Mutating an antibody Fv against Diaphorina citri gamma-glutamylcyclotransferase

Target gamma-glutamylcyclotransferase (possibly one domain of the protein): MIEDHFYYFAYGSNISSSTLRKYCPTAEKVRLAKLNDYRLDFQFWATIVPHKNKHVWGVLWLIHNRDIPQLDYYEDVENGLYRVIQVDVEPHASTAIPITCRCYEMISVPTPEHCLTQQQNVNTHLEPGRKPATWYMKNIIDSSIENEIPEYYITELKSVPTVECEFRE

Starting Fv: VH: EVQLVESGGGLVQPGGSLRLSCAASGFILSDYNMHWVRQAPGKGLEWVGLIRFDRVQIIYDPKFQDRATISADNSKNTAYLQMNSLRAEDTAVYYCARQDLLAVAYWGQGTLVTVSS VL: DIQMTQSPSSLSASVGDRVTITCRASRDIFKFLNWYQQKPGKAPKVLIYYADNLQEGVPSRFSGSGSGTDYTLTISSLQPEDFATYYCLQIYKSPATFGQGTKVEIK

Structure prediction before any mutation:
Amino acid sequence: MIEDHFYYFAYGSNISSSTLRKYCPTAEKVRLAKLNDYRLDFQFWATIVPHKNKHVWGVLWLIHNRDIPQLDYYEDVENGLYRVIQVDVEPHASTAIPITCRCYEMISVPTPEHCLTQQQNVNTHLEPGRKPATWYMKNIIDSSIENEIPEYYITELKSVPTVECEFRE
Amino acid sequence: EVQLVESGGGLVQPGGSLRLSCAASGFILSDYNMHWVRQAPGKGLEWVGLIRFDRVQIIYDPKFQDRATISADNSKNTAYLQMNSLRAEDTAVYYCARQDLLAVAYWGQGTLVTVSS
Amino acid sequence: DIQMTQSPSSLSASVGDRVTITCRASRDIFKFLNWYQQKPGKAPKVLIYYADNLQEGVPSRFSGSGSGTDYTLTISSLQPEDFATYYCLQIYKSPATFGQGTKVEIK
């Protein structure tokens, strides 16, 4: 239980404490952490993919087990968007051994019906379905900066192409 | 104070269309999943669909998929339900409701749609 | 689609009675179930969420239980204001689905 709590590694929107605590009010930030042998990817939303010699920066959280249902609902586990996995993360600026964490990886590619732009749909089958929304990336970038994720990684995040995507009348 | 006010109901002819509004106050609409639920006179509750802003998704019960459109205008803090090809069986009180975490908890008063020739 | 079957469809009880209403899902819904009370001419009011959590402001005589496919709403001591129709709702998988309702009448 350690005792009714679990470690959670967030690499996307849940790097933001204000975002995560909407779903997980018991969440307490532990520290910045790195997941080795994975790469960050985007299939409209953030995901991670095994990839030797790559890494993913994120935040290590400690959360009470009672918040698991809300976290799983947010990750849309019940509809098969993400699945729960266990990963070992390296706490930043620490000699501690890797920490085994709950983490989410995408298992189905969303089709964003309301995020079409004329320009992003031209002549490429990969761009419309993979590009995150501008507001989504901004939230990830801003929270990554706030959590002192290294600047080379922030530069990489800023290079990800985005689409305008919001609900309109 | 959290409030939801549905409007746009009324009498409509079969085959017609109607757009219902759900005006939200006391909270930012796009922070929550918003549901549409209807209830025919003397009958039970029937789920129509939802808009999920965190996932940019709109999901319908399949029986409405071809004739319903859920949308929102965040600048007006208002969600909408457009119903087309209306039939007498669509006569109902239509509710919008805000989902808080795992509870569909805050409901408007409803707006009555009557489909009659 | 997940079918939700409530029982009984109606019941009559006296003030002070213990009342039990059940809801059966056609498959596991992992406690993603809400209970509602609806009085004539009013919007539904949530009583219970996630099978067994009491909503803020709801009297403690209401309680929920269950897991898997079988869920129960209990009113420990029925009061005159509890005359209403009660519904369960699953939100585990889309489309979300209501039970058909249980009408509770006071003798």

The site includes the target's helical residues Pro69, Gln70 and Tyr73 to Glu75, the nearby Asp76, Glu78, Asn79 and Leu81, and the aromatic loop residues Phe44, Trp45 and Phe167. Antibody residues carry H: for the heavy chain or L: for the light chain, and target residues have no prefix. Numbering is sequential along each chain.

All structures and outcomes are computed rather than measured, with each mutation's effect inferred from the modelled interface. Each candidate is built on and compared with the baseline, the best design so far.

1. In CDR-H2, H:Arg55 forms a salt bridge with Glu75, hydrogen-bonds to the Tyr74 backbone and lies against Trp45 and Leu81. What does H:Arg55 to Leu do? Result: Predicted affinity is lower, and the baseline stays. Leucine touches Trp45, Asp76 and Leu81 but makes neither polar interaction, which suggests that nonpolar contact alone is not enough here.

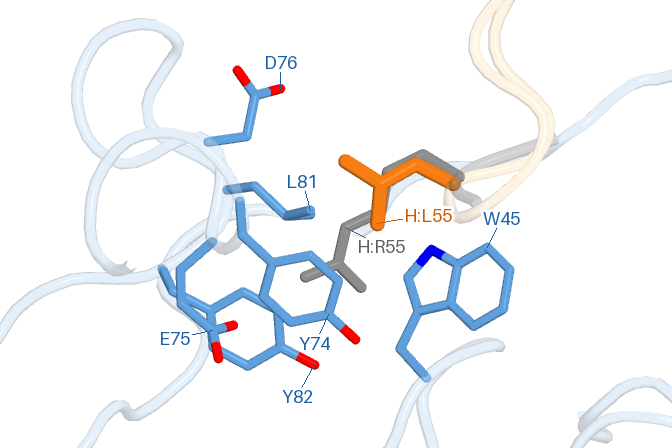
H:Arg55 to Leu near Trp45, Tyr74, Glu75 and Leu81, with the old side chain gray, the new one orange and target residues blue. Only one of the repeated predictions is pictured each time, with dashes for its possible hydrogen bonds; the description keeps to bonds found in a majority of the models.

2. H:Val56, in CDR-H2, nestles among Phe44, Trp45, Cys115 and Phe167. How does H:Val56 to Leu fare? Result: The mutation is predicted to be harmless but no improvement, so it is not kept. Leucine retains the aromatic neighbors and loses Cys115, while H:Ile58 loses contact with His114. This hydrophobic patch seems to accept either aliphatic side chain.

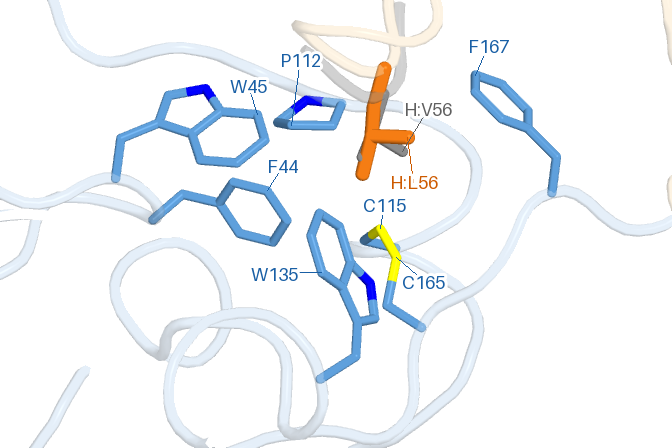
H:Val56 to Leu among Phe44, Trp45, Cys115 and Phe167.

3. H:Arg52, in CDR-H2, makes a salt bridge with Asp76 and hydrogen bonds to the backbone of Tyr73 and Tyr74. What follows from H:Arg52 to Lys? Result: The candidate is far less likely to bind, by the model, and is dropped. It has no reliable placement on the target, so its contacts are unknown. Lysine keeps the charge, but probably cannot reproduce the hydrogen bonding of arginine's broad guanidinium group.

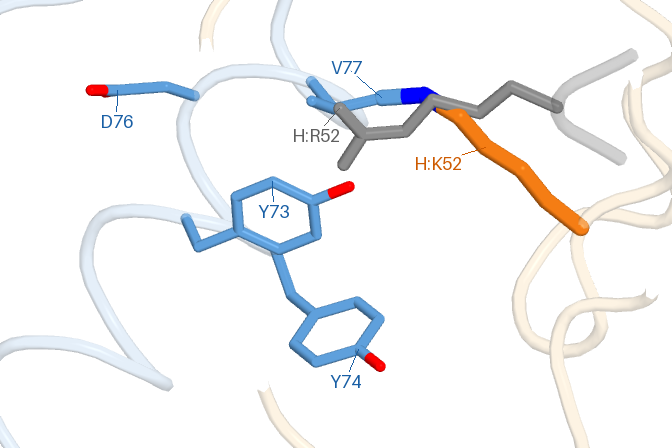
H:Arg52 to Lys beside Tyr73, Tyr74 and Asp76.

4. H:Phe53, also in CDR-H2, rests against Phe167. What is the effect of H:Phe53 to Leu? Result: It is predicted to diminish binding sharply, and phenylalanine stays. The modelled complex is too uncertain to show new contacts. Since leucine is also hydrophobic, the ring's size or flat shape may be what matters, either against Phe167 or in supporting the loop.

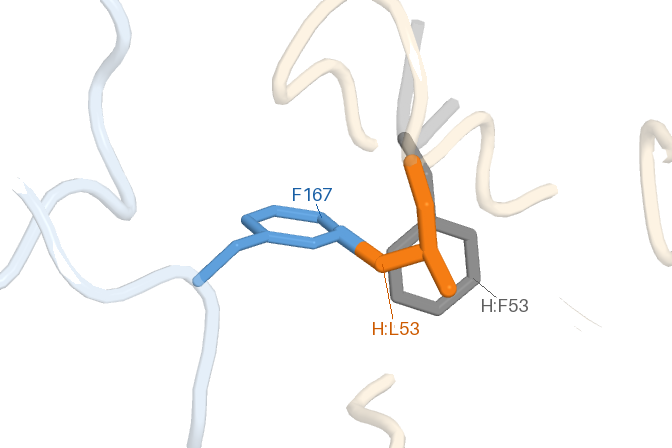
H:Phe53 to Leu next to Phe167.

5. L:Asn53 in CDR-L2 has no consistent target contact, and L:Ser94 in CDR-L3 only grazes Asn79. What happens with L:Asn53 to Thr plus L:Ser94 to Asn? Result: The pair is predicted to boost binding, and both mutations enter the baseline. L:Thr53 still has no steady partner, while L:Asn94 forms a backbone hydrogen bond with Asn79. That bond is a plausible reason, but neither mutation is tested alone, so neither can take the credit.

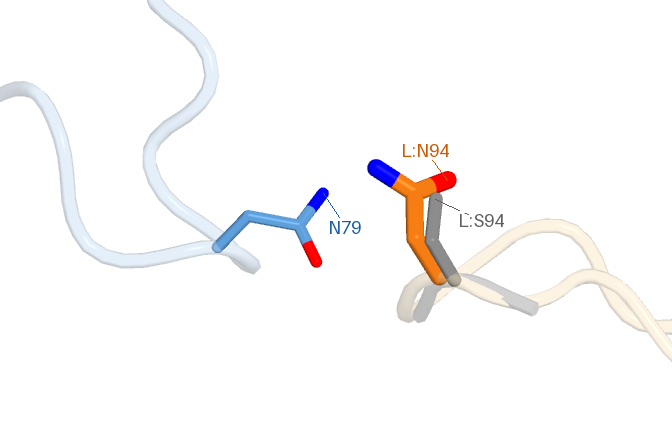
L:Ser94 to Asn next to Asn79.

6. In this baseline, H:Arg55 lies against Trp45, Tyr74 and Leu81 and retains its bonds to Glu75 and the Tyr74 backbone. How does H:Arg55 to Ser compare? Result: Predicted affinity is much lower, so arginine remains. Serine merely brushes Trp45. H:Asn33 loses its hydrogen bond to Tyr73, H:Val56 trades Phe44 and Cys165 for Trp135, and L:Ile91 gains contact with Tyr73. Serine gives up the packing that leucine preserves as well as the polar bonds, which may explain the larger penalty.

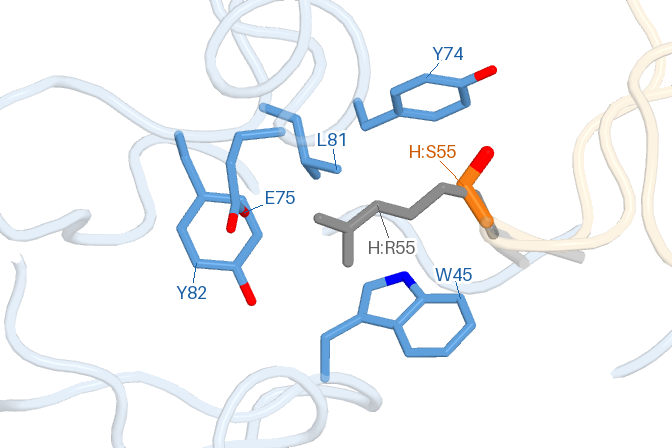
H:Arg55 to Ser with Trp45, Tyr74, Glu75 and Leu81.

7. H:Gln57, in CDR-H2, makes only glancing contact with Asp76, His114 and Phe167. What does H:Gln57 to Leu change? Result: Predicted affinity is about the same, and the baseline stands. Leucine skims Asp76 and Phe167, and H:Arg52 stops packing against Tyr74. Position 57 probably engages the target too lightly for this swap to matter.

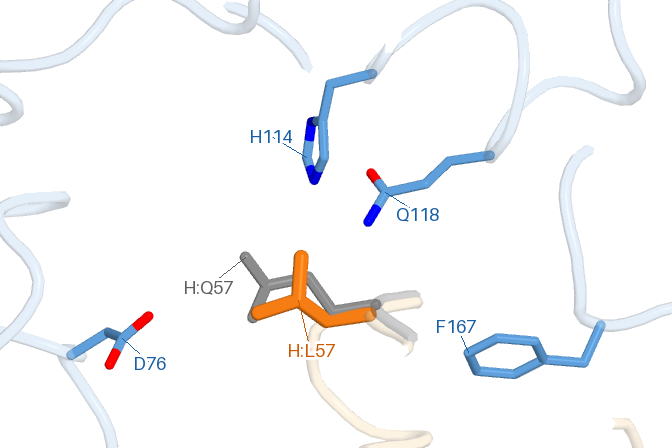
H:Gln57 to Leu near Asp76, His114 and Phe167.

8. H:Arg55 still reaches Trp45, Tyr74, Glu75 and Leu81. What comes of H:Arg55 to His? Result: The mutation is predicted to be harmful and is not adopted. Histidine keeps the hydrogen bond to the Tyr74 backbone and touches Asp76, but loses the salt bridge and the packing against Trp45 and Leu81. The bond from H:Asn33 to Tyr73 also goes. Histidine is shorter and mostly neutral, so this position appears to need arginine's reach and charge together.

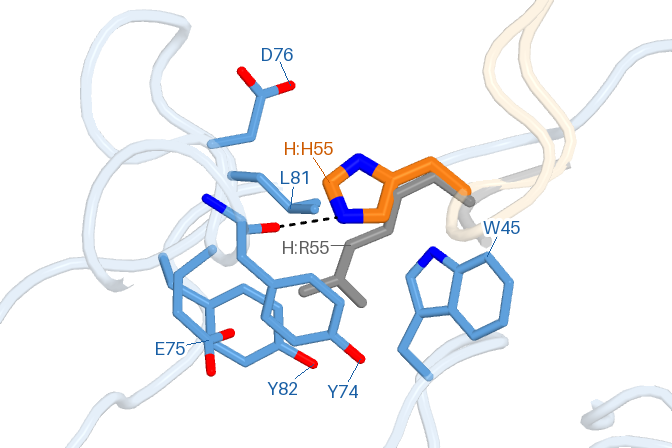
H:Arg55 to His with Trp45, Tyr74, Glu75 and Asp76.

9. H:Arg52 bonds to Asp76 and the backbone of Tyr73 and Tyr74, while L:Phe32 in CDR-L1 contacts Pro69, Tyr73 and Glu78. How does H:Arg52 to Tyr with L:Phe32 to Leu fare? Result: By the model, binding is much less likely, and neither mutation is kept. No dependable arrangement of the complex emerges. Tyrosine cannot form the Asp76 salt bridge and leucine removes an aromatic ring, so either or both could be responsible.

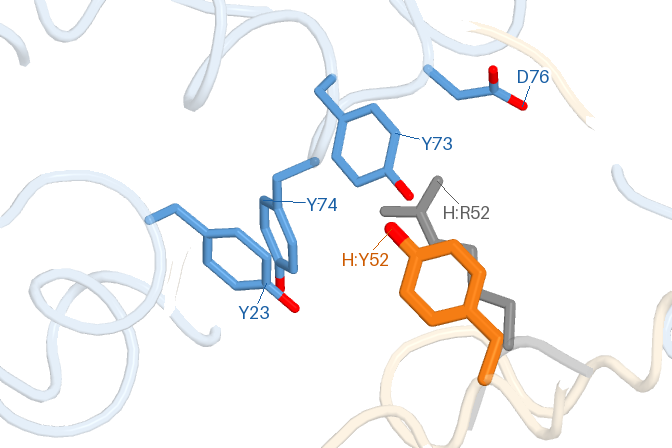
H:Arg52 to Tyr near Tyr23, Tyr73, Tyr74 and Asp76.

10. H:Val56 now touches Phe44, Trp45, His114, Cys165 and Phe167, and L:Ile91 in CDR-L3 just reaches Tyr73. What about H:Val56 to Ser with L:Ile91 to Thr? Result: The pair is predicted to be very harmful and is discarded. The model cannot place the antibody with confidence. A small polar serine probably suits the hydrophobic patch less than valine or leucine does, though the light-chain mutation may contribute too.

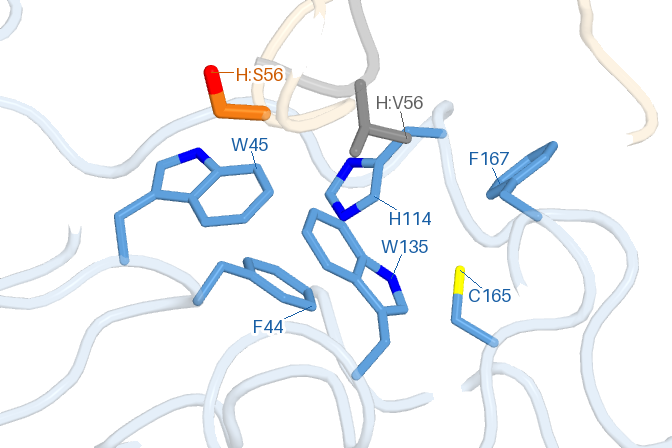
H:Val56 to Ser among Phe44, Trp45, His114, Cys165 and Phe167.

11. L:Phe32 sits against Pro69, Tyr73 and Glu78. What does L:Phe32 to Tyr do? Result: Predicted affinity is higher, and this candidate becomes the baseline. Tyrosine keeps contact with Pro69 and Glu78 and adds a hydrogen bond to the Pro69 backbone. Its hydroxyl can donate to a backbone carbonyl, which likely outweighs the contacts lost, among them the bond from H:Asn33 to Tyr73.

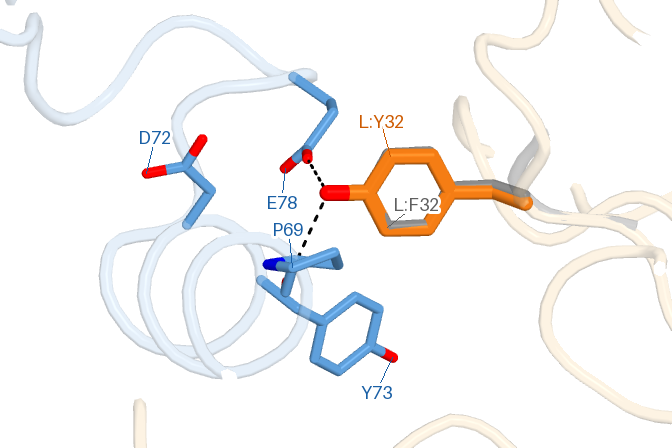
L:Phe32 to Tyr beside Pro69, Asp72, Tyr73 and Glu78.

12. L:Tyr32 now bonds to the Pro69 backbone and leans on Pro69 and Glu78. What follows from L:Tyr32 to Leu? Result: It is predicted to diminish binding greatly, so tyrosine stays. Leucine makes no lasting target contact, and H:Leu101 loses Gln70. New interactions elsewhere, including a salt bridge from L:Arg27 to Glu78, do not compensate. An aromatic ring seems necessary to reach this surface.

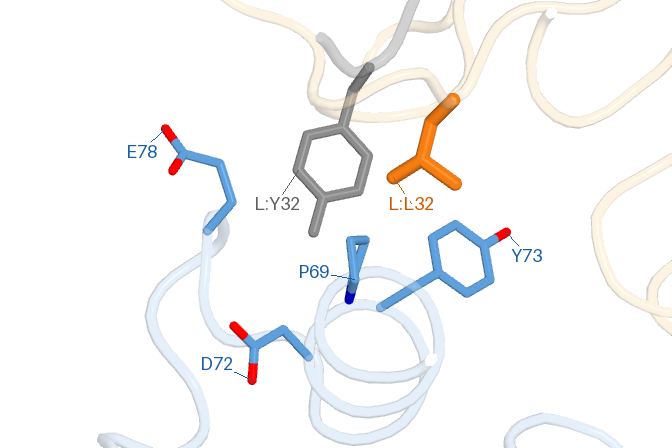
L:Tyr32 to Leu beside Pro69, Asp72, Tyr73 and Glu78.

13. H:Asp31 in CDR-H1 only grazes Lys22 in this baseline, and L:Asn94 has its backbone hydrogen bond with Asn79. What is the effect of H:Asp31 to Asn plus L:Asn94 to Asp? Result: Predicted affinity is far lower, and the baseline holds. H:Asn31 still grazes Lys22, L:Asp94 loses the hydrogen bond, and H:Arg52 loses its bonds to Tyr73, Tyr74 and Asp76. A new negative charge near the acidic Asp76 and Glu78 may unsettle this region, but the two mutations cannot be separated.

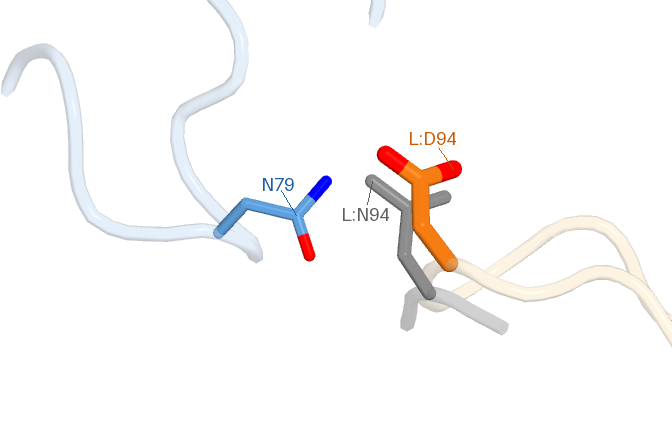
L:Asn94 to Asp next to Asn79.

14. L:Phe30, in CDR-L1, has no consistent contact with the target. How does L:Phe30 to Ser fare? Result: The mutation is predicted to be helpful and is carried forward. Serine has no steady target contact either, although L:Asn94 now also packs against Asn79. The contacts at position 30 do not explain the gain, so the effect may be indirect.

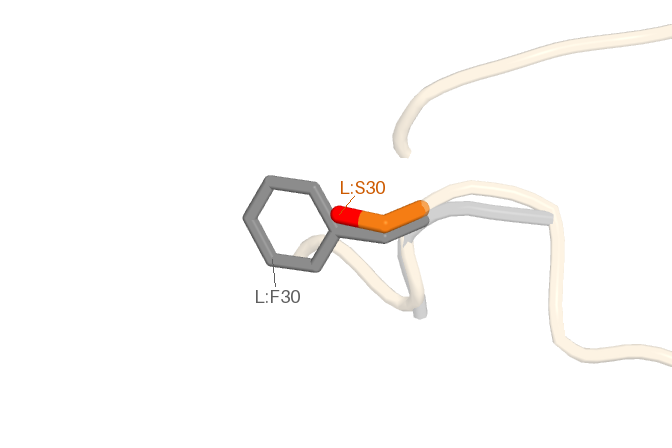
L:Phe30 to Ser, with no target residue close enough to be drawn.

Candidate 14 is the best design overall, with a confidently modelled interface and much higher predicted affinity than the start. It carries L:Phe30 to Ser, L:Phe32 to Tyr, L:Asn53 to Thr and L:Ser94 to Asn, and its heavy chain is unchanged.

Final Fv: VH: EVQLVESGGGLVQPGGSLRLSCAASGFILSDYNMHWVRQAPGKGLEWVGLIRFDRVQIIYDPKFQDRATISADNSKNTAYLQMNSLRAEDTAVYYCARQDLLAVAYWGQGTLVTVSS VL: DIQMTQSPSSLSASVGDRVTITCRASRDISKYLNWYQQKPGKAPKVLIYYADTLQEGVPSRFSGSGSGTDYTLTISSLQPEDFATYYCLQIYKNPATFGQGTKVEIK

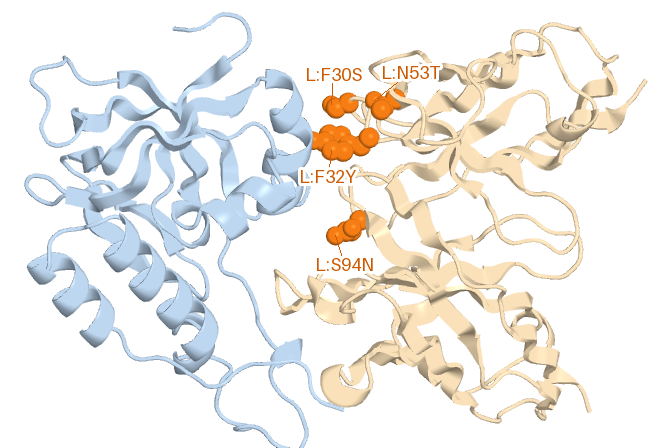
The whole final complex, with the target pale blue, the binder pale orange and side chains that differ from the start as orange spheres.

Against this target, the predictions favor an interface anchored by CDR-H2. Arginine is preferred at H:52 and H:55, where it pairs with Asp76 and Glu75 respectively and bonds to the backbone around Tyr74. Phenylalanine is favored at H:53 against Phe167, and valine or leucine at H:56 against Phe44, Trp45 and Phe167. H:57 accepts glutamine or leucine. In CDR-H3, H:Gln99, H:Leu101 and H:Leu102 cover Pro69, Gln70 and Tyr73, though no candidate tests them.

On the light chain, the predictions favor a ring at L:32, preferably tyrosine for its bond to the Pro69 backbone, and serine over phenylalanine at L:30. L:Asn94, beside Asn79, is favored together with L:Thr53. They argue against replacing either arginine, even with lysine at H:52, and against swapping the rings at H:53 or L:32 for leucine. A small polar residue at H:56 and an acidic one at L:94 also look best avoided, though that evidence comes only from paired mutations.